The target is bacterial thioredoxin: MAKAIEITDANFEEILKSDKPVLVDFWAEWCGPCKMIGPIVEELAGDYEGKAVIGKVDVDSNPAVASALGIRSIPTLMFFKGGQVVDKQVGAVPKAVLSQKLDAVL

The starting nanobody, numbered sequentially along its chain, is: EVQLVESGGGLVQPGGSLTLSCAASGSTSNIYLMAWYRQAPGKKRELVAGIDIDGTRYYADSVKGRFTISRDNAKNSVYLQMNSLRAEDTAVYYCAVIQGAVSYRFHWGQGTLVTVSS

Structure prediction before any mutation:
């Protein structure tokens, strides 16, 4: 089963060049609600293998990405297509909400 | 709005100690995490230590055993005891407050400089 990729300050721009939609999960180790989302994001990576790129950013280790995208709260999930933000979800939500948003941007 | 007032930075010799303090005021309800981050010249900002409302402590591997974080919920204050300081600990240290329950919102202080030099 495909796993969510680790997105960092170093690889973020390259990952956004994908011709597929990109879902990015912004998280931190101390964040309880983020840990509830983590397994859901891993499931989505499997579900959308070949259809979308699913990744995670640790905001404590990668502050430049979080700053550039204006991340002021976590968990936050951002949806990209063609290098542009096309949707955003703030807070922990059920998998179905994230799947619907991904399907809308495929 | 949350206002953060940091203090305790300064110049110290290797092996020395400092205590950083930060007091939060203003709209201080639902403070989940109080934390210290640092940014050395030419480096990315990194989490140094955090302490959540339940008293769970988080430390960067590079400071474990040397730094101790504590908080006083009545004063909305967080403290970082830094012992056995090394040159690589030289950085601007930022107090951070994270508010919320379902999603967490960040607030940052202005920073206090710690210089560890012979």
């Amino acid at each position: 089963m495909a796993k969510a990729i680790e997105i960092t300050d170093a690889n973020f721009e390259e990952i956004l060049k994908s011709d597929k939609p990109v879902l990015v999960d912004f998280w931190a180790e101390w964040c309880g609600p983020c840990k509830m989302i983590g397994p859901i994001v891993e499931e989505l990576a499997g579900d959308y293998e070949g259809k979308a790129v699913i990744g995670k950013v640790d905001v404590d280790s990668n502050p430049a990405v979080a700053s550039a995208l204006g991340i002021r709260s976590i968990p936050t999930l951002m949806f990209f297509k063609g290098g542009q933000v096309v949707d955003k979800q703030v807070g922990a939500v059920p998998k179905a909400v994230l799947s619907q948003k991904l399907d809308a941007v495929l | 709005e949350v206002q953060l007032v940091e203090s305790g930075g300064g110049l110290v010799q290797p092996g020395g100690s400092l205590t950083l303090s930060c007091a939060a005021s203003g709209s201080t309800s639902n403070i989940y995490l109080m934390a210290w981050y640092r940014q050395a010249p030419g480096k990315k900002r990194e989490l140094v230590a955090g302490i959540d409302i339940d008293g769970t402590r988080y430390y960067a591997d590079s400071v474990k055993g040397r730094f101790t974080i504590s908080r006083d919920n009545a004063k909305n204050s967080v403290y970082l005891q830094m012992n056995s300081l090394r040159a690589e600990d030289t950085a601007v240290y930022y107090c951070a407050v994270i508010q919320g329950a379902v999603s967490y919102r960040f607030h940052w202080g202005q920073g206090t400089l710690v210089t560890v030099s012979s």

All structures and changes in binding described here come from prediction, not measurement.

The first mutant makes the binder substitutions Y32->N, Y58->I and Y104->E, and it ranks lower than the starting design. Originally, Y32 hydrogen-bonds to the backbone of target W30, Y58 rests against that tryptophan, and Y104 covers target W30, C31 and P33 while pairing backbones with target I74. The mutant cannot be placed reliably. Stripping aromatic rings from a nonpolar patch is a plausible cause, and the starting design remains the template.

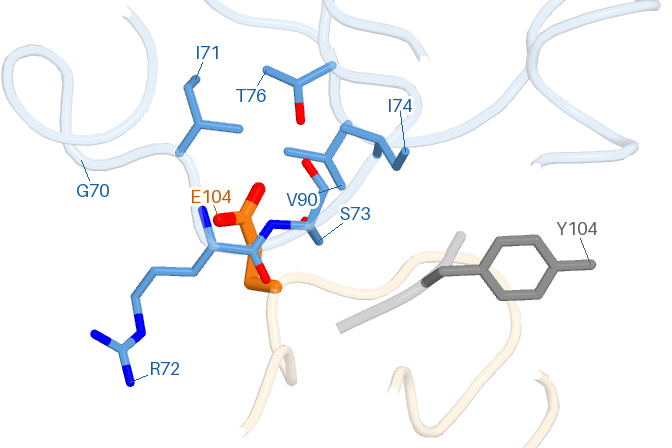
Y104->E laid onto the earlier pose near target R72, S73 and I74, with the old side chain gray, the new one orange and target residues blue. Throughout, dashed lines are the polar contacts of just the one model drawn; only those that persist from model to model count as bonds in the text.

With I98->V, A101->S and R105->Q in CDR3, the mutant ranks higher and becomes the template. V98 keeps the contact with target W30, and S101, like the alanine, only grazes target P33. Q105 brushes target R72 and S73 without the arginine's like charge. Elsewhere, binder K44 trades packing against target D9 for a hydrogen bond to the backbone of target S61, and binder F106 loses packing against target R72 and S73. No single substitution can take the credit.

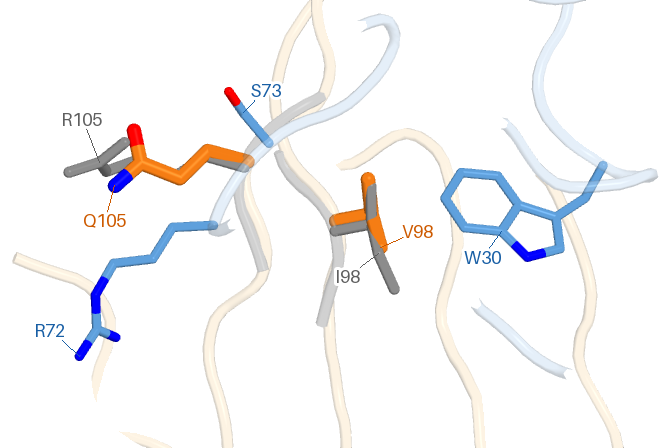
R105->Q and I98->V with target W30, R72 and S73.

L33->F, in CDR1, gives a better predicted binder and is carried forward. Both side chains lie against target W30, but the phenyl ring probably offers the flat indole a broader surface. Binder V102 also gains a contact with target G91.

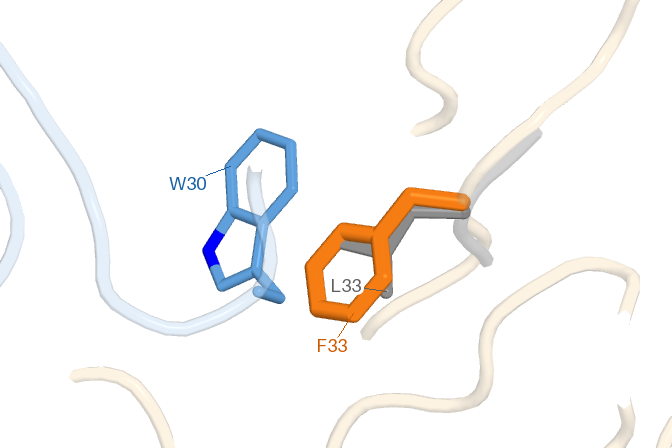
L33->F beside target W30.

S101->G ranks far lower than the new template. The serine only skims target P33, and the glycine has no lasting contact, so the contacts do not explain a drop this large. Glycine may make CDR3 too flexible.

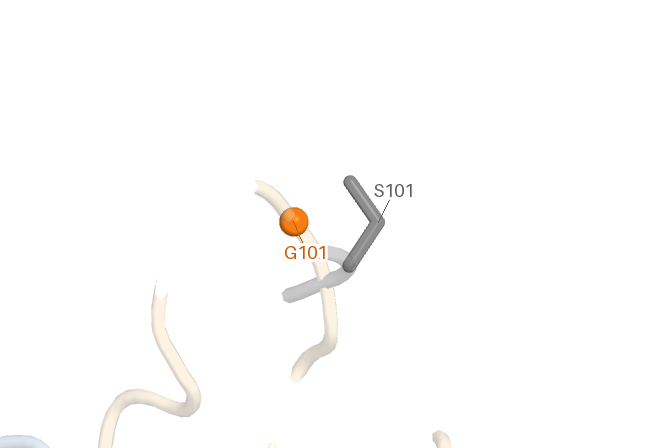
S101->G, with no target residue near enough to draw.

V98->Y makes a far poorer predicted binder. The valine sits against target W30, whereas the tyrosine mutant finds no dependable binding position. The space beside the tryptophan may be too tight for so large a ring.

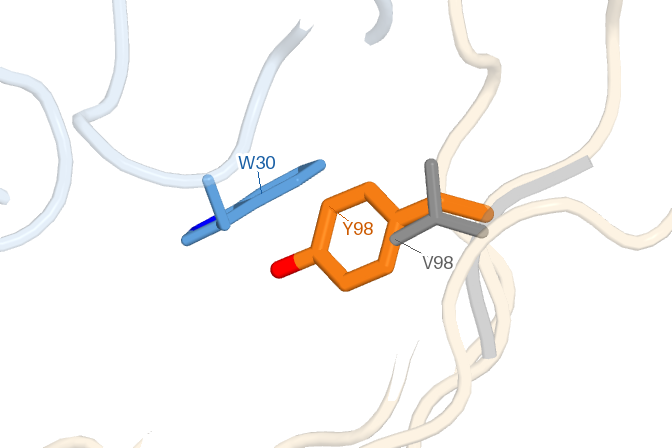
V98->Y next to target W30.

The CDR2 substitution Y58->V ranks far lower. In the template, the tyrosine lies against target E29 and W30. Valine keeps no steady hold on either, presumably because it is too short, and binder V102 also loses its contact with target G91.

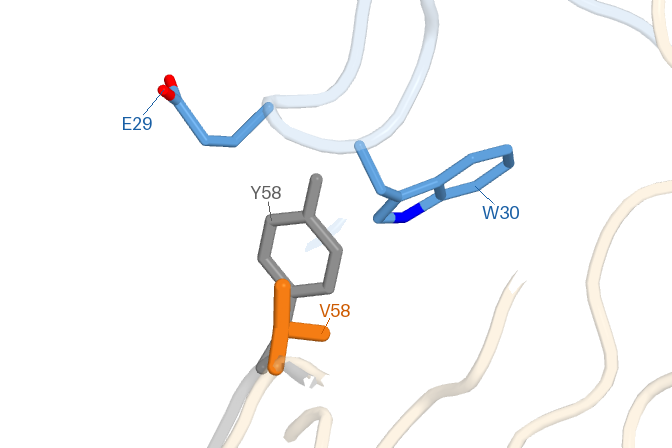
Y58->V with target E29 and W30.

Combining Y32->F, F33->Y and Y58->G yields a far poorer predicted binder. All three original residues engage target W30, Y32 through a hydrogen bond to its backbone, and the mutant has no trustworthy pose. Position 32 loses a hydroxyl, 33 gains one, and 58 loses its side chain. The last may be enough, judging from Y58->V, but the effects are not separated.

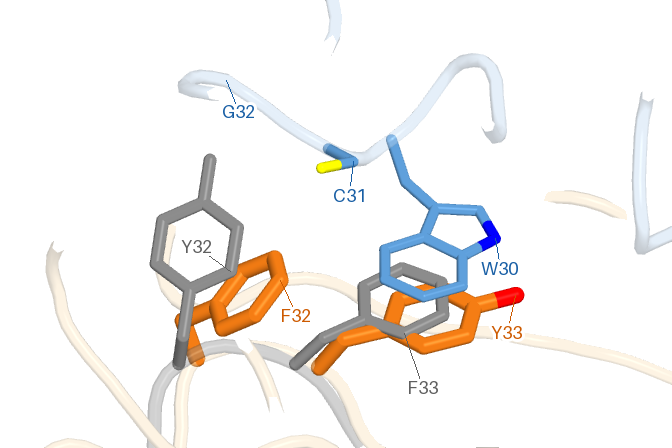
Y32->F and F33->Y near target W30, C31 and G32.

The mutant carrying S103->F, Q105->L and F106->V ranks far lower. S103 and Q105 touch the target only lightly, while F106 nestles against target W30 and I74 and pairs backbones with target R72. The new contacts are too uncertain to read. Crowding at 103 and lost nonpolar surface at 106 are both possible causes.

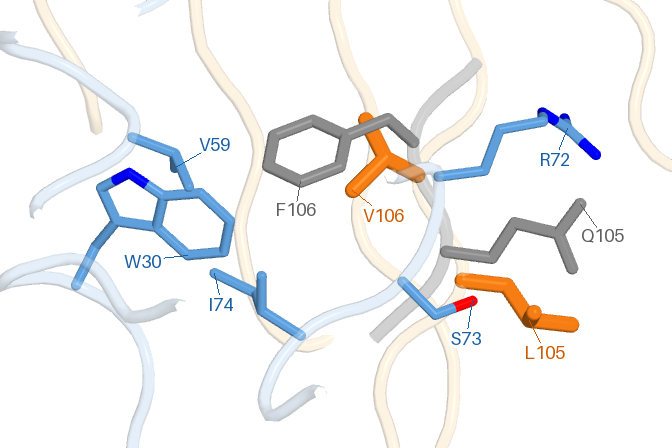
F106->V and Q105->L among target W30, V59, R72, S73 and I74.

S103->G on its own is a far poorer predicted binder. The serine lightly meets target I74, P75, V90 and G91. Glycine still grazes target I74 and G91, but binder V102 no longer packs against the latter. These changes are modest, so the serine may matter mostly for the loop's shape.

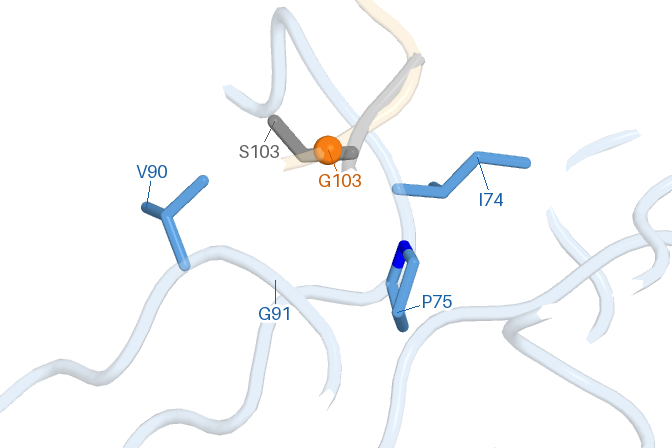
S103->G with target I74, P75, V90 and G91.

F106->W ranks lower. The tryptophan keeps target W30 and I74 and adds packing against target V59, R72 and S73. However, the backbone hydrogen bond to target R72 disappears, as does binder V102's contact with target G91. The larger ring seems to buy surface at the cost of backbone alignment.

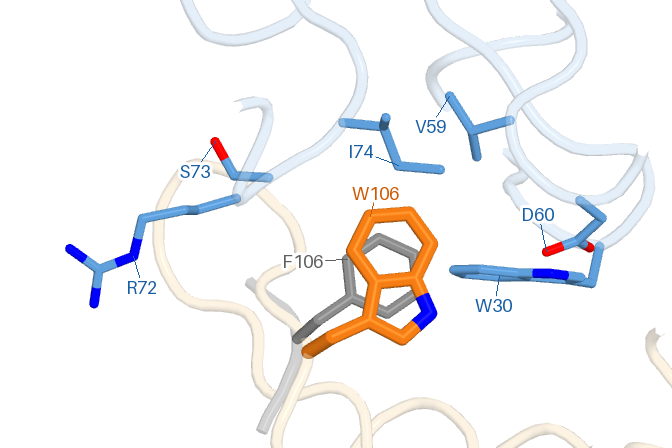
F106->W among target W30, V59, R72, S73 and I74.

Together, N30->S, F33->L and Q105->E give a poorer predicted binder. Binder position 30 has no steady contact either way, and L33 still meets target W30. E105 only brushes target R72 and S73, forming no salt bridge, and binder Y58 loses target E29. Undoing the earlier gain from F33 could account for the decline.

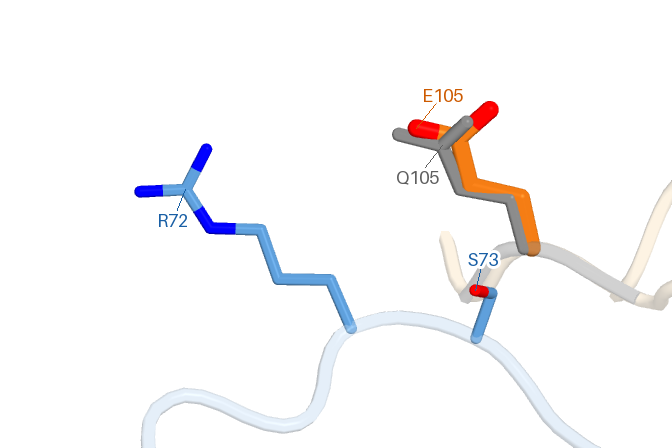
Q105->E beside target R72 and S73.

F33->G, Y58->E and S101->L produce a mutant that ranks far lower. It removes the rings at 33 and 58 that flank target W30, enlarges a residue near target P33, and has no well-defined pose. Lost packing is the likely cause, perhaps worsened by repulsion between binder E58 and target E29.

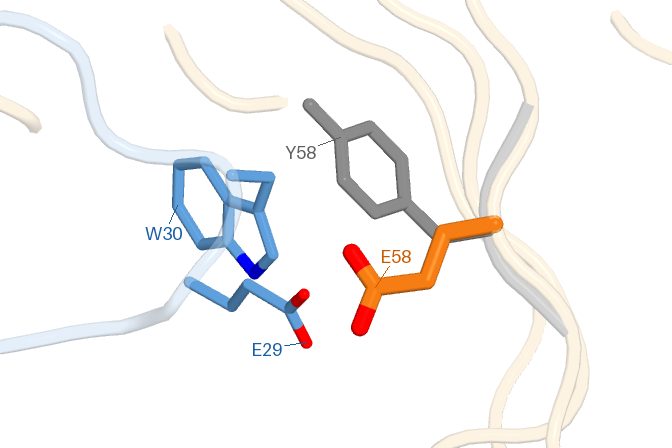
Y58->E laid onto the earlier pose, with target E29 and W30.

With F33->V, V102->D and Y104->M, the design is a far poorer predicted binder. In the template, F33 meets target W30, V102 meets target G91, and Y104 spans target W30, C31 and P33. No convincing complex emerges for the mutant. A smaller residue at 33 or a partly buried charge at 102 could be responsible, and the methionine cannot be judged separately.

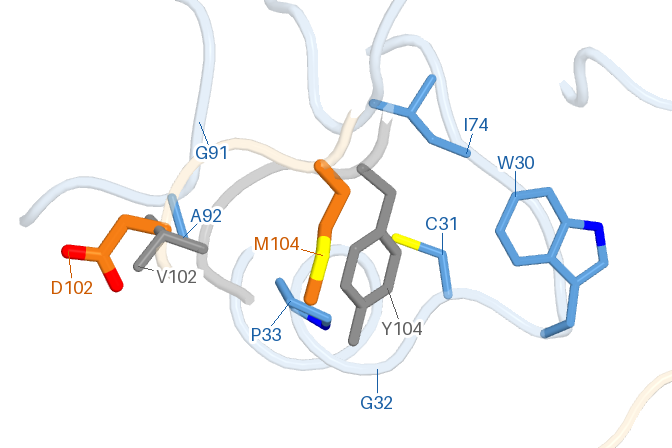
Y104->M and V102->D near target W30, C31, P33, I74 and G91.

The combination of V98->P, S103->D and Q105->E ranks far lower. It replaces the valine against target W30, the serine near target I74 and P75, and the glutamine beside target R72, leaving the pose unresolved. Proline may distort the base of CDR3, and aspartate may suit its largely nonpolar surroundings poorly.

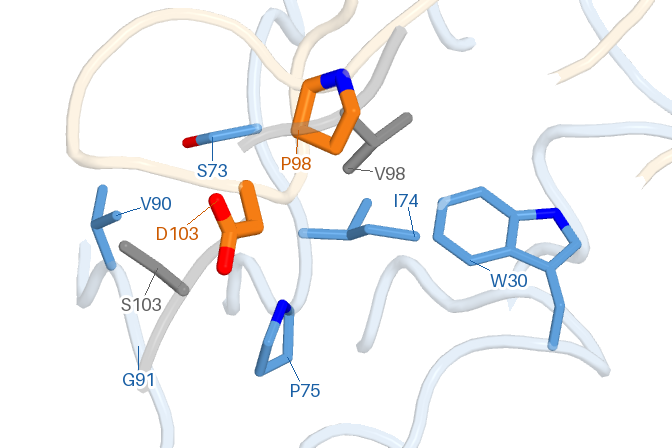
S103->D and V98->P laid onto the earlier pose, with target W30, I74, P75 and V90.

The mutant with V98->I, Y104->L and Q105->R ranks higher and becomes the template. I98 stays against target W30. L104 gives up that tryptophan but packs against target C31, P33 and I74, keeping the backbone hydrogen bond to the last. R105 leans on target R72 despite their like charges. Binder Y32 gains a hydrogen bond to the backbone of target G32, while binder Y58 loses target E29. Leucine may fit this nonpolar patch better, but it arrives with two reversions and its share is unknown.

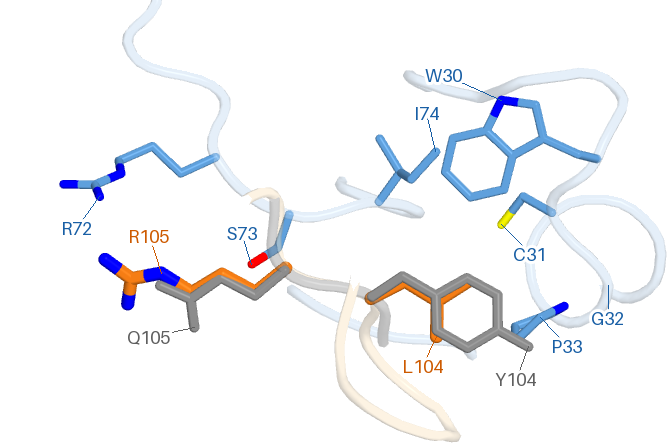
Y104->L and Q105->R with target C31, P33, R72 and I74.

F33->K is a far poorer predicted binder than that template. The lysine still lies along target W30, but binder Y58 loses its own contact with the tryptophan. A flexible, charged chain probably supports this cluster of rings less well than phenylalanine does.

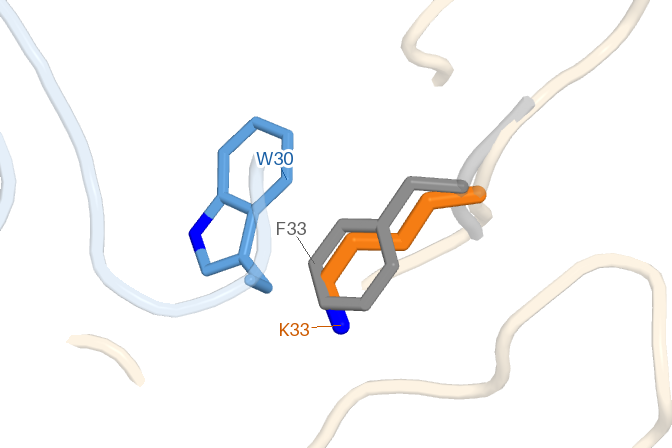
F33->K beside target W30.

The best design overall carries L33->F, A101->S and Y104->L, ranks far higher than the start, and has a confidently predicted interface: EVQLVESGGGLVQPGGSLTLSCAASGSTSNIYFMAWYRQAPGKKRELVAGIDIDGTRYYADSVKGRFTISRDNAKNSVYLQMNSLRAEDTAVYYCAVIQGSVSLRFHWGQGTLVTVSS

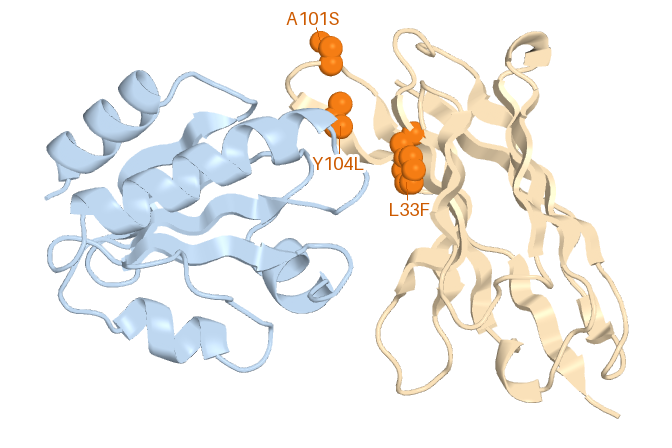
The final complex, with the target pale blue, the binder pale orange and side chains that differ from the start as orange spheres.

The predictions favor a binder that surrounds target W30 with nonpolar side chains, here Y32, F33, Y58, I98 and F106. Phenylalanine does better than leucine at 33, position 58 appears to need tyrosine's reach, and 98 suits isoleucine or valine.

They also favor a CDR3 that pairs its backbone with the target's: binder V102 with target A92, L104 with target I74, and F106 with target R72. All three carry hydrophobic side chains, and serine is preferred to glycine at 101 and 103 despite little contact. Position 105 accepts glutamine or arginine, with no sign that an opposite charge to target R72 helps. In the framework, Y37 and K44 hydrogen-bond to target D60 and S61 respectively, though neither is tested by substitution.

The changes to avoid, by these predictions, are glycine at 101 or 103, lysine at 33, a short side chain at 58, a bulky ring at 98 and tryptophan at 106. Every mutant that adds an acidic residue also ranks lower, although each carries other substitutions too.